# Designing a minibinder for dynein light chain roadblock

The target is dynein light chain roadblock: WIFCSSLLFCSCYFVQAEVEDTLKRIQGINGVIGTIVVNAEGIPIKTTLDNSTTVQYAGLLHQLTMKARSTVRDIDPQNDLTFLRIRSKKHEIMVSTDKEYLLIVIQNPAE

The starting minibinder is: SSPDSLEKLAKIILKQMQQPPSPDYSIFVYEGKDGKERTVKLKSKDFKDILDKLEAVLEKDFPG

Folding the sequences together gives this model.
């Protein structure tokens, strides 16, 4: 019905605009080569990278984040993972997370 | 709420970008029940398989 259609459309629009604004803020930082937003199910919902790279990174980093969350919960079950940072050979990879999203940022560090 | 969630996550990233890169370990940051932020350092060798896969994915698109 009209009311249901309007609610679904408005909800999708607001979520998409907020995500795009957040991606633009991060993507404009020097050295950032990619940003990916992943939902709680592990599905990428916004990205600045090609689809193949996005899917592979989202899957690997969702897996890593779940392991990190378990690690901090083993210390105390009330601990809540908020961020992780890893250095690969050439890149810094940062993930901030809460109940709803992963925000993944890939940066070429200041050479 | 949900729009504020992504804004909050972005601020965490921006704060952490002010720190120098870590050359050989991973950092996990968490919040305890007391609301205090704590950091765990783990050696990169503990995540080497995932790190190698992550780098291989980017080498395809950003060689060198």
């Amino acid at each position: 019905w009209i009311f249901c259609s309007s609610l679904l459309f408005c909800s999708c629009y607001f979520v998409q605009a907020e995500v795009e604004d957040t991606l633009k803020r991060i993507q404009g930082i020097n050295g950032v080569i990619g940003t990916i937003v992943v939902n709680a199910e592990g599905i990428p919902i916004k990205t600045t990278l090609d689809n193949s790279t996005t899917v592979q990174y989202a899957g690997l980093l969702h897996q890593l984040t779940m392991k990190a969350r378990s690690t901090v919960r083993d210390i105390d079950p009330q601990n809540d993972l908020t961020f992780l940072r890893i250095r690969s050979k050439k890149h810094e990879i940062m993930v901030s997370t809460d109940k709803e999203y992963l925000l993944i940022v890939i940066q070429n560090p200041a050479e | 709420s949900s729009p504020d969630s992504l804004e909050k996550l972005a601020k965490i990233i921006l704060k952490q970008m002010q720190q120098p890169p870590s050359p050989d370990y991973s950092i996990f940051v968490y919040e305890g029940k007391d609301g205090k932020e704590r950091t765990v350092k783990l050696k990169s060798k503990d995540f080497k398989d995932i790190l190698d896969k992550l780098e291989a994915v980017l080498e395809k698109d950003f060689p060198g």

Every structure and every change in binding described here comes from computer prediction, not from a laboratory measurement.

## The binder's two helices

K53, in the binder's second helix, rests against the target's L60. Would K53R be likely to compromise the binder's hold? Unlikely; the predicted hold stays about the same, so the starting sequence remains our working design. Arginine still lies against L60, probably because both side chains offer a long hydrocarbon stem beneath their charge.

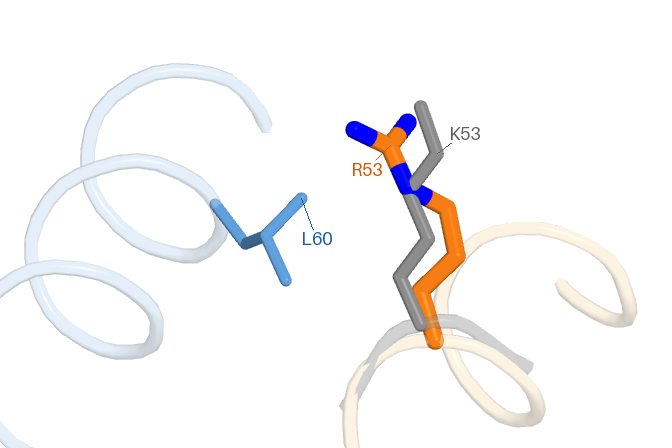
K53R beside the target's L60, with the old side chain in gray, the new one in orange and target residues in blue. Here and below, any dashes link polar atoms that lie close in one sampled model; the text goes by what most predictions agree on, which may be fewer bonds.

The next mutant combines Q16L, P20S and K60A. Q16, in helix 1, touches the target's F83, the loop residue P20 grazes its R85, and K60, in helix 2, has no steady partner. Is this set harmful or helpful to the complex? Very harmful, by prediction: the binder can no longer be placed reliably. Losing proline might loosen the loop, but these modest contacts do not explain the result, and no single mutation can be blamed.

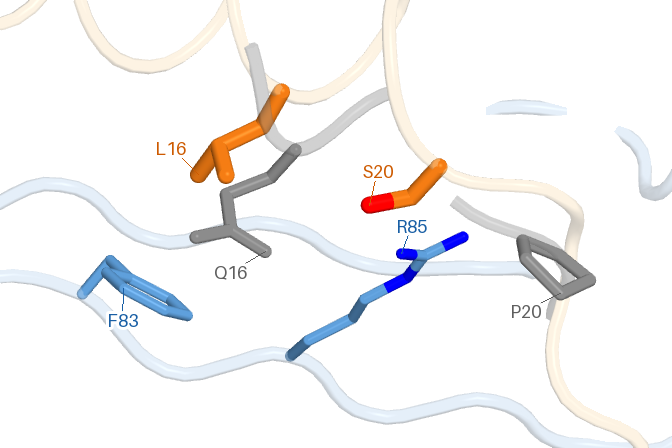
Q16L and P20S with the target's F83 and R85.

Now take L6E, I13Q and V29L. In helix 1, L6 touches the target's V19 and Y101, while I13 sits among its I26, F83, M94, S96, L103 and V105. V29, in the binder's strand, makes backbone hydrogen bonds with target T82 and F83. Is predicted binding up, down or flat? Far down, with no dependable arrangement of the complex. I13Q is a natural suspect, since it puts a polar amide in a largely oily pocket, though either companion could contribute.

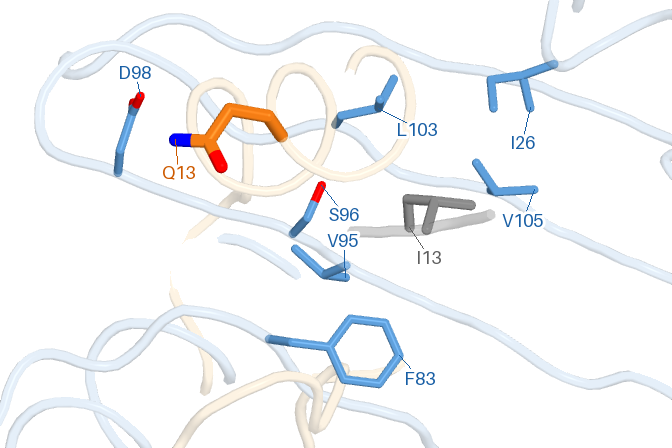
I13Q overlaid on the working design's pose, amid target residues including I26, F83, L103 and V105.

L54, in helix 2, meets the target's L60, L61 and I93. Would the L54I mutant outcompete the working design? Plausibly not; they look evenly matched in prediction, and leucine stays. Isoleucine keeps L60 and trades the other partners for L64. This hydrophobic surface seems able to accept either shape.

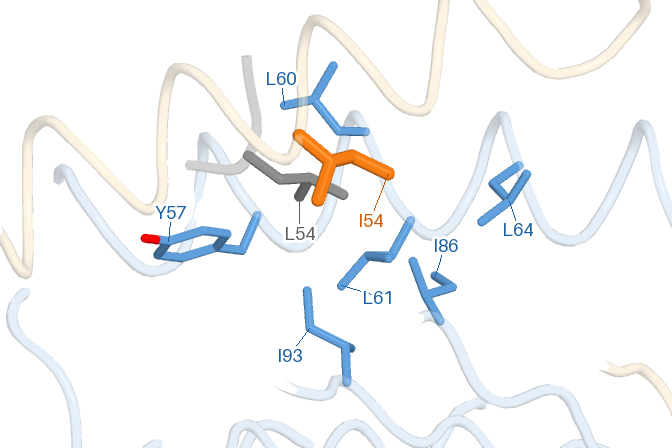
L54I with nearby target residues, including L60, L61, L64 and I93.

## The start of helix 1 and the binder's edges

P3, near the beginning of helix 1, leans on the target's E18. Does P3A make the binder less effective? No, it is predicted to be about equally effective, and the mutation is not kept. Alanine only brushes the target's V15 and V19, which suggests that proline's contact at this edge contributes little.

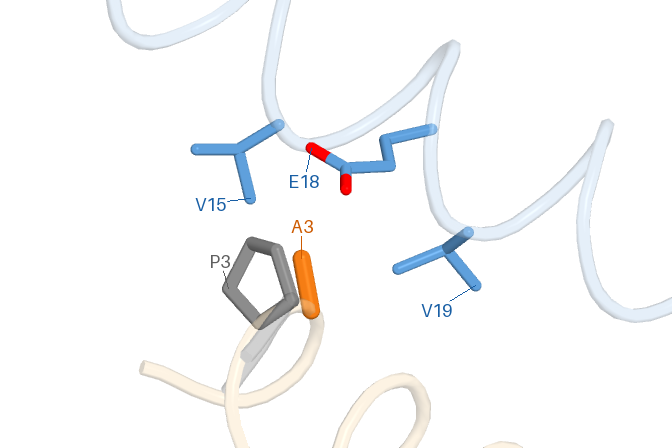
P3A near the target's V15, E18 and V19.

One turn along, L6 lies against the target's V19 and Y101. Is L6T likely to weaken the hold? Probably not; the computed hold is much the same, and we keep L6. Threonine retains Y101 but loses V19, while across the interface the binder's E55 picks up target K90 and its L58 picks up target I33. A large hydrophobic residue appears optional here, although this says little about the charged glutamate tried earlier.

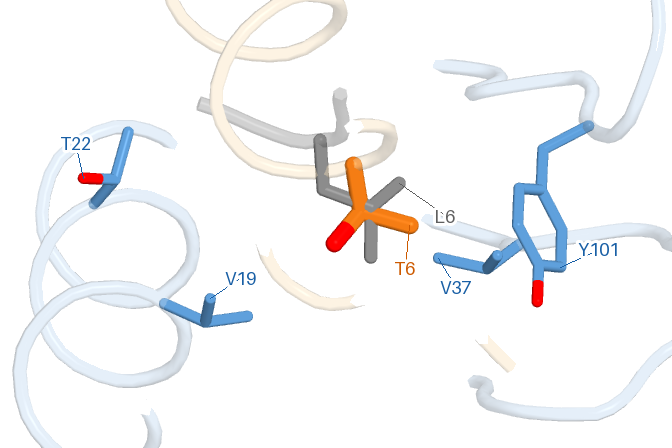
L6T with the target's V19, T22, V37 and Y101.

Consider I12T, E55D and G64Q together. I12, in helix 1, touches target F83 and S96. E55, in helix 2, hydrogen-bonds to target S88 and lies against K89, and the terminal G64 has a backbone-mediated hydrogen bond with target K90. Do these mutations help or harm the complex? Neither; they are predicted to be roughly neutral and are left behind. T12 keeps the same partners. D55 hydrogen-bonds to S88, H91 and the backbone of K89, while Q64 finds no lasting contact. Gains and losses may cancel, or these polar contacts may simply be adaptable.

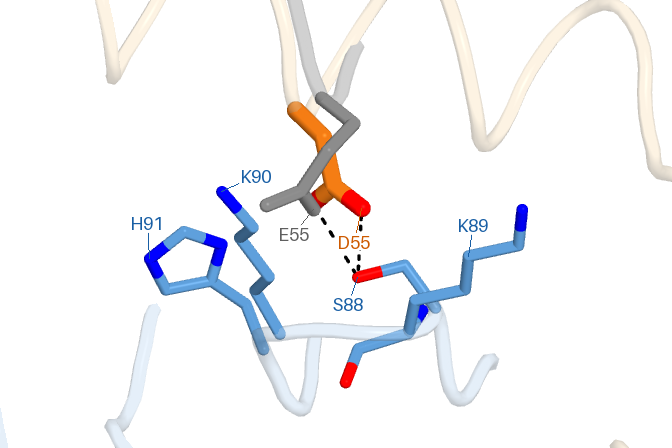
E55D beside the target's S88, K89, K90 and H91.

## The strand and its flanking helices

I27, in the binder's strand, pairs backbone to backbone with the target's R85 and also rests against that residue. Does I27L send binding up, down or nowhere? Up, in the prediction, and this mutant becomes the working design. Leucine preserves both interactions. Elsewhere, the binder's E55 gains a hydrogen bond to the backbone of target K89 and its V57 gains one with target Y57, while its L54 loses target I93. Moving the side chain's branch point may let the binder settle differently, but the local contacts do not explain the gain.

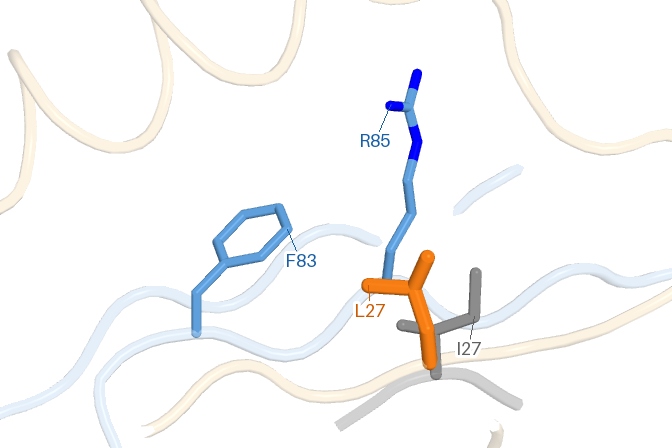
I27L with the target's F83 and R85.

Next come M17S, K53I and L58Q. M17, in helix 1, reaches target I29 and M94. In helix 2, K53 touches target L60, and L58 nestles among target Y57, H91 and I93. Would this mutant beat the working design? No, it is expected to lose by a wide margin. S17 keeps only M94, I53 still meets L60, and Q58 keeps Y57 but exchanges H91 and I93 for a hydrogen bond to S88. Making positions 17 and 58 polar plausibly sacrifices hydrophobic burial, though we cannot divide the loss among the mutations.

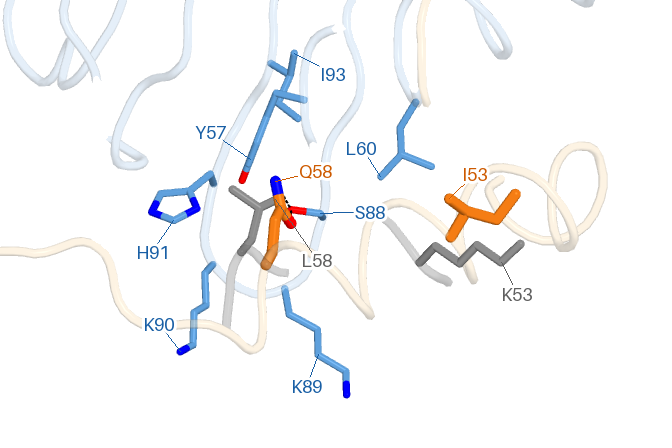
L58Q and K53I with target residues including Y57, L60, S88, H91 and I93.

Another mutant carries A10I, F28Y and K33E. A10, in helix 1, faces the target's T22, the strand's F28 fits against target V72, L81 and L84, and the loop residue K33 touches target Q78. Is the binder less effective with these changes? Yes, far less by prediction, and its position on the target becomes uncertain. Crowding at position 10, a hydroxyl in an oily site at 28 and charge reversal at 33 are all possible causes.

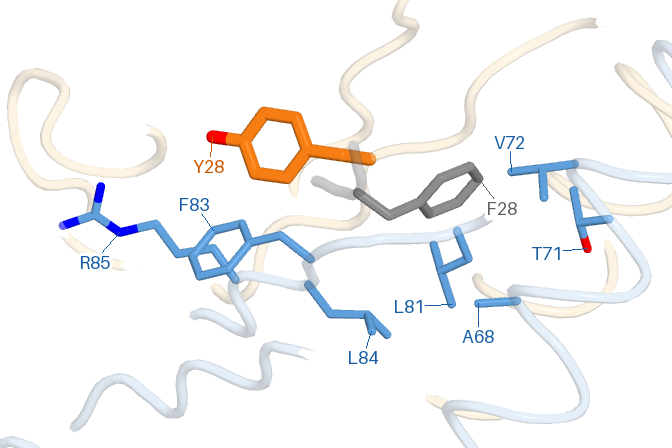
F28Y overlaid on the working design's pose, near target residues including V72, L81 and L84.

Take F28Y alone, then, changing only the ring that meets target V72, L81 and L84. Would it compromise the hold? Unlikely; predicted binding is about unchanged, and F28 stays. Tyrosine keeps the same partners, so the site appears to have room for its hydroxyl. The previous loss therefore probably involves A10I, K33E or an effect of the combination.

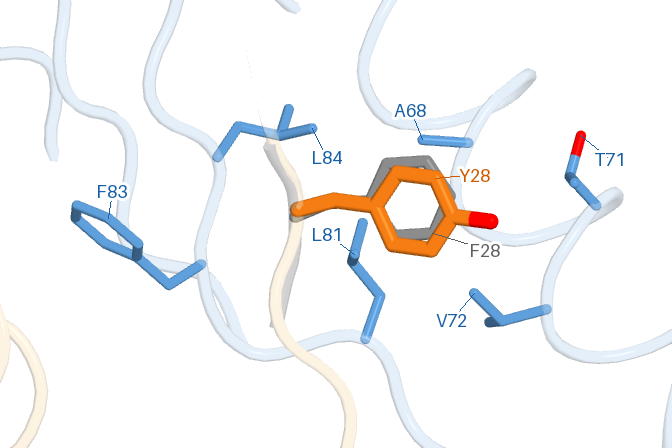
F28Y with the target's A68, T71, V72, L81, F83 and L84.

## The helical faces

I50, in helix 2, sits against the target's Q63 and L64. Is I50V helpful or harmful? Harmful, according to the prediction, so isoleucine remains. Valine only skims target L60 and L64, and the binder's nearby F47 loses target A68 as other contacts shift. Valine is just one carbon smaller, but that carbon probably supplies the reach needed to meet the target's helix.

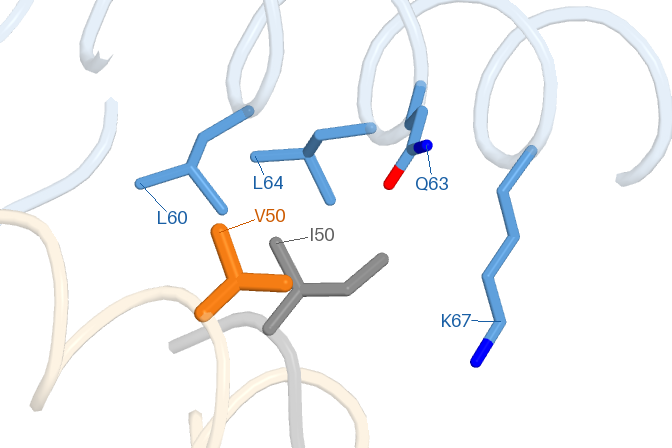
I50V facing the target's L60, Q63, L64 and K67.

L14, in helix 1, touches the target's I26. Which way does binding move with L14P, if at all? The prediction falls sharply, and the mutant is dropped. Proline makes no stable contact, and the binder also loses the hydrogen bond from its E7 to target T22, along with some strand contacts. Proline lacks the backbone hydrogen that a helix needs, so it likely distorts helix 1 as well as removing a hydrophobic contact.

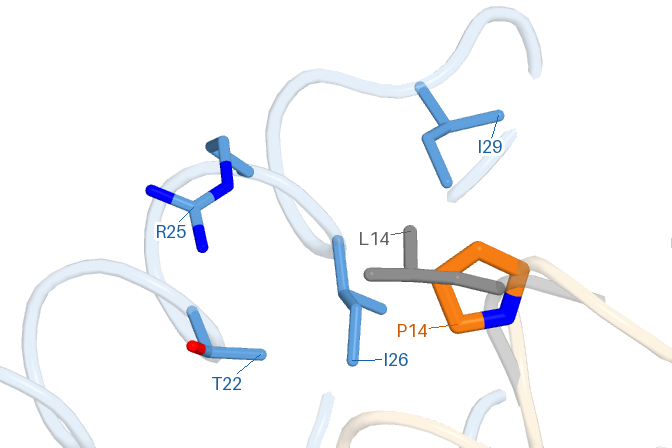
L14P with the target's T22, R25, I26 and I29.

L54I returns, now alongside L27, in a design where L54 touches target L60 and L61. Could it outcompete the working design in this setting? Plausibly not; again the two are computed to be about even, and L54 stays. Isoleucine keeps only L60, while the binder's I50 and L51 gain target L60 and I86, respectively. Neighboring side chains may make up for what position 54 gives away.

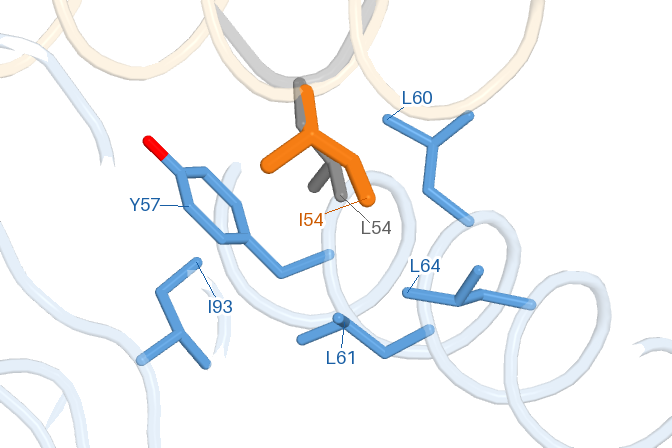
L54I among the target's Y57, L60, L61, L64 and I93.

## Around the strand pairing

Now combine E7L, Y25F and V29I. E7, in helix 1, hydrogen-bonds to target T22 but lies against the similarly charged E18. The loop residue Y25 grazes target R87, and V29 pairs with the backbone of target T82 and F83 while touching F83. Do these mutations make the binder less effective? No, it is predicted to be more effective, and all three enter the working design. L7 rests against E18 and V19, while F25 and I29 keep their predecessors' contacts. Replacing charge repulsion with hydrophobic contact at position 7 is an appealing explanation, but no mutant isolates it.

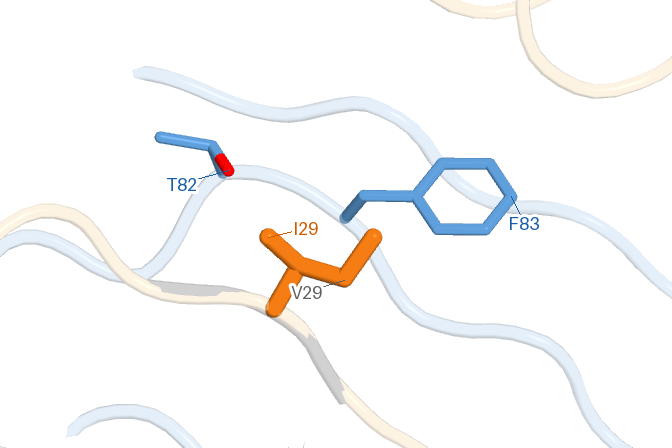
V29I beside the target's T82 and F83.

What about I12L, S22K and S26V? I12 touches target F83 and S96. In the loop before the strand, S22 hydrogen-bonds to target R85 and E92, and S26 touches target I86 while bonding to the backbone of R87. Would this set loosen the hold? Yes, the modelled hold is far weaker, and the set is discarded. L12 keeps its partners and adds T82, but K22 merely brushes R87 and V26 retains only I86. The lost serine hydrogen bonds are the likeliest cause, perhaps worsened by placing lysine near arginines, though each mutation's share is unknown.

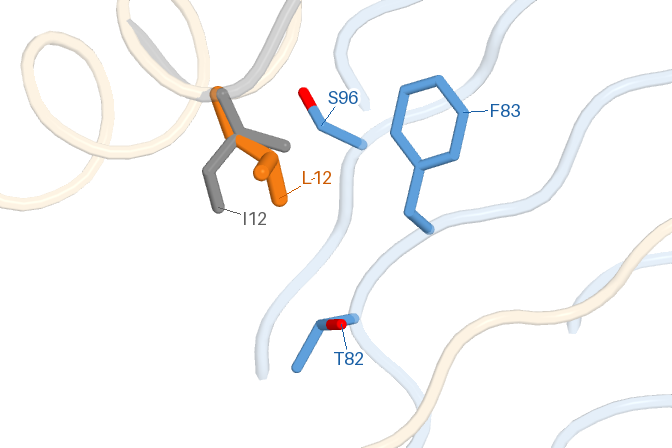
I12L with the target's T82, F83 and S96.

I29 pairs with the backbone of target T82 and F83 and lies against F83. Does I29H harm or help the complex? It is predicted to do serious harm, so I29 stays. Histidine preserves those contacts, but the binder's L27 loses its packing against target F83 and R85. A bulkier, more polar ring may disturb the neighboring fit, even with the strand pairing intact.

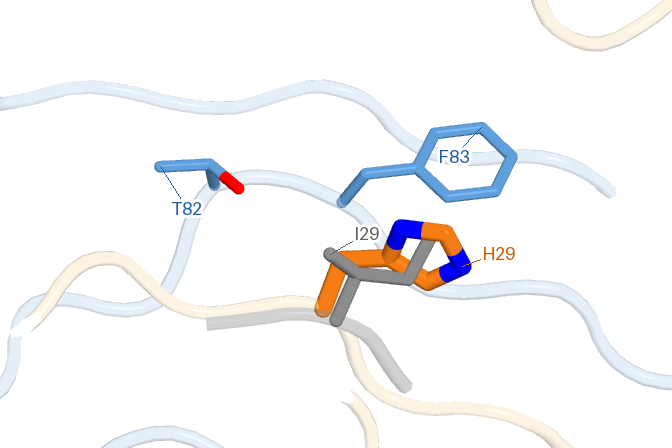
I29H next to the target's T82 and F83.

## The loop after helix 2

The binder's F62 extends from this loop to the target's I33 and H91. Is binding up, down or flat after F62I? Down, by prediction, and phenylalanine is retained. Isoleucine holds no consistent contact, and losses elsewhere include the hydrogen bond between the binder's S22 and target E92. The shorter, branched side chain probably cannot cover the surface that the flat ring reaches.

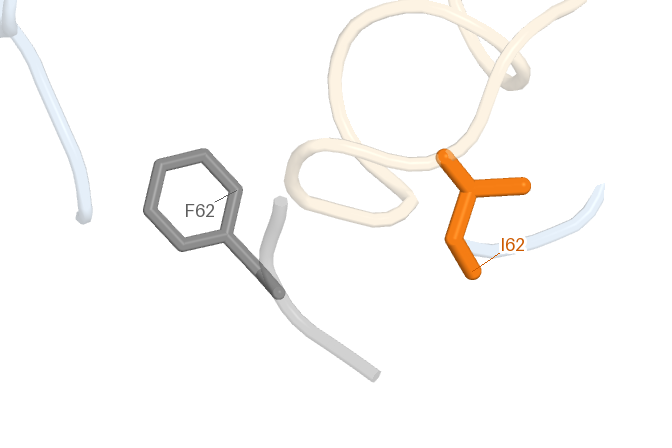
F62I, with the earlier binder overlaid on the mutant's pose.

Consider P3L, F47A and F62H. P3 now touches target V15, F47 in helix 2 spans target L64, K67 and A68, and F62 meets target I33 and H91. Would this mutant outcompete the working design? No, it is predicted to trail far behind and is set aside. L3 touches V15 and Q16, but A47 only grazes L64, and H62 leaves its old partners for faint contact with target L49, D50 and T53. Losing both phenylalanines plausibly costs the most, although the mutations act together here.

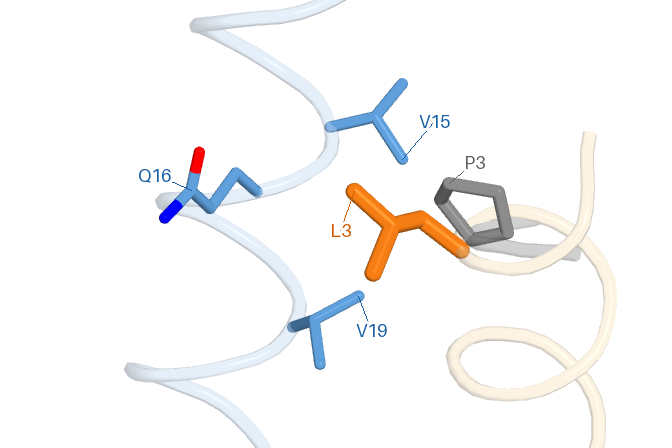
P3L near the target's V15, Q16 and V19.

## What the target asks of a binder

The best design carries E7L, Y25F, I27L and V29I. It is predicted to bind better than the starting design, and its interface is modelled with confidence.

Its sequence is: SSPDSLLKLAKIILKQMQQPPSPDFSLFIYEGKDGKERTVKLKSKDFKDILDKLEAVLEKDFPG

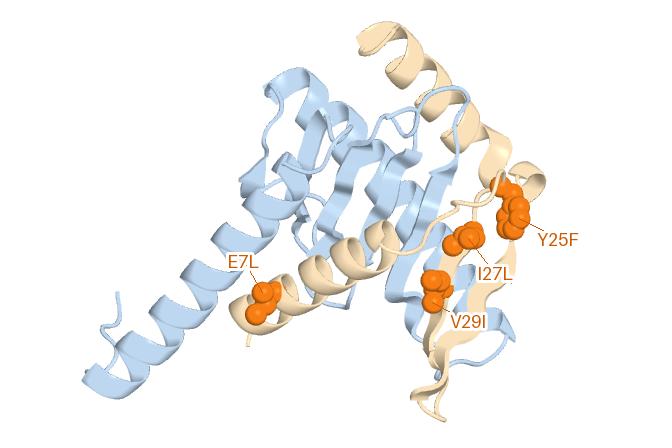
The whole final complex, with the target in pale blue, the binder in pale orange and side chains that differ from the start as orange spheres.

The predictions favor a strand that pairs with the target's backbone between D80 and R85, flanked by helices with hydrophobic faces. In that strand they favor leucine at 27, an aromatic ring at 28, and isoleucine or valine rather than histidine at 29.

In helix 1, the binder's L9, I13, L14 and M17 cover a largely nonpolar target surface that includes I26, I29, M94 and L103. The predictions favor keeping this face hydrophobic and free of proline, and perhaps avoiding negative charge at position 7, near target E18. On the other flank, they favor isoleucine over valine at 50, leucine or isoleucine at 54, and phenylalanine at 62.

Combined mutants suggest, less firmly, keeping F47 and L58 large and hydrophobic, A10 small, and S22 and S26 available for hydrogen bonds. Positions 3, 6, 12, 53 and 55 each accept at least one replacement with little predicted change. Above all, the predictions argue against shortening the side chains that reach the target's hydrophobic patches, or making them much more polar.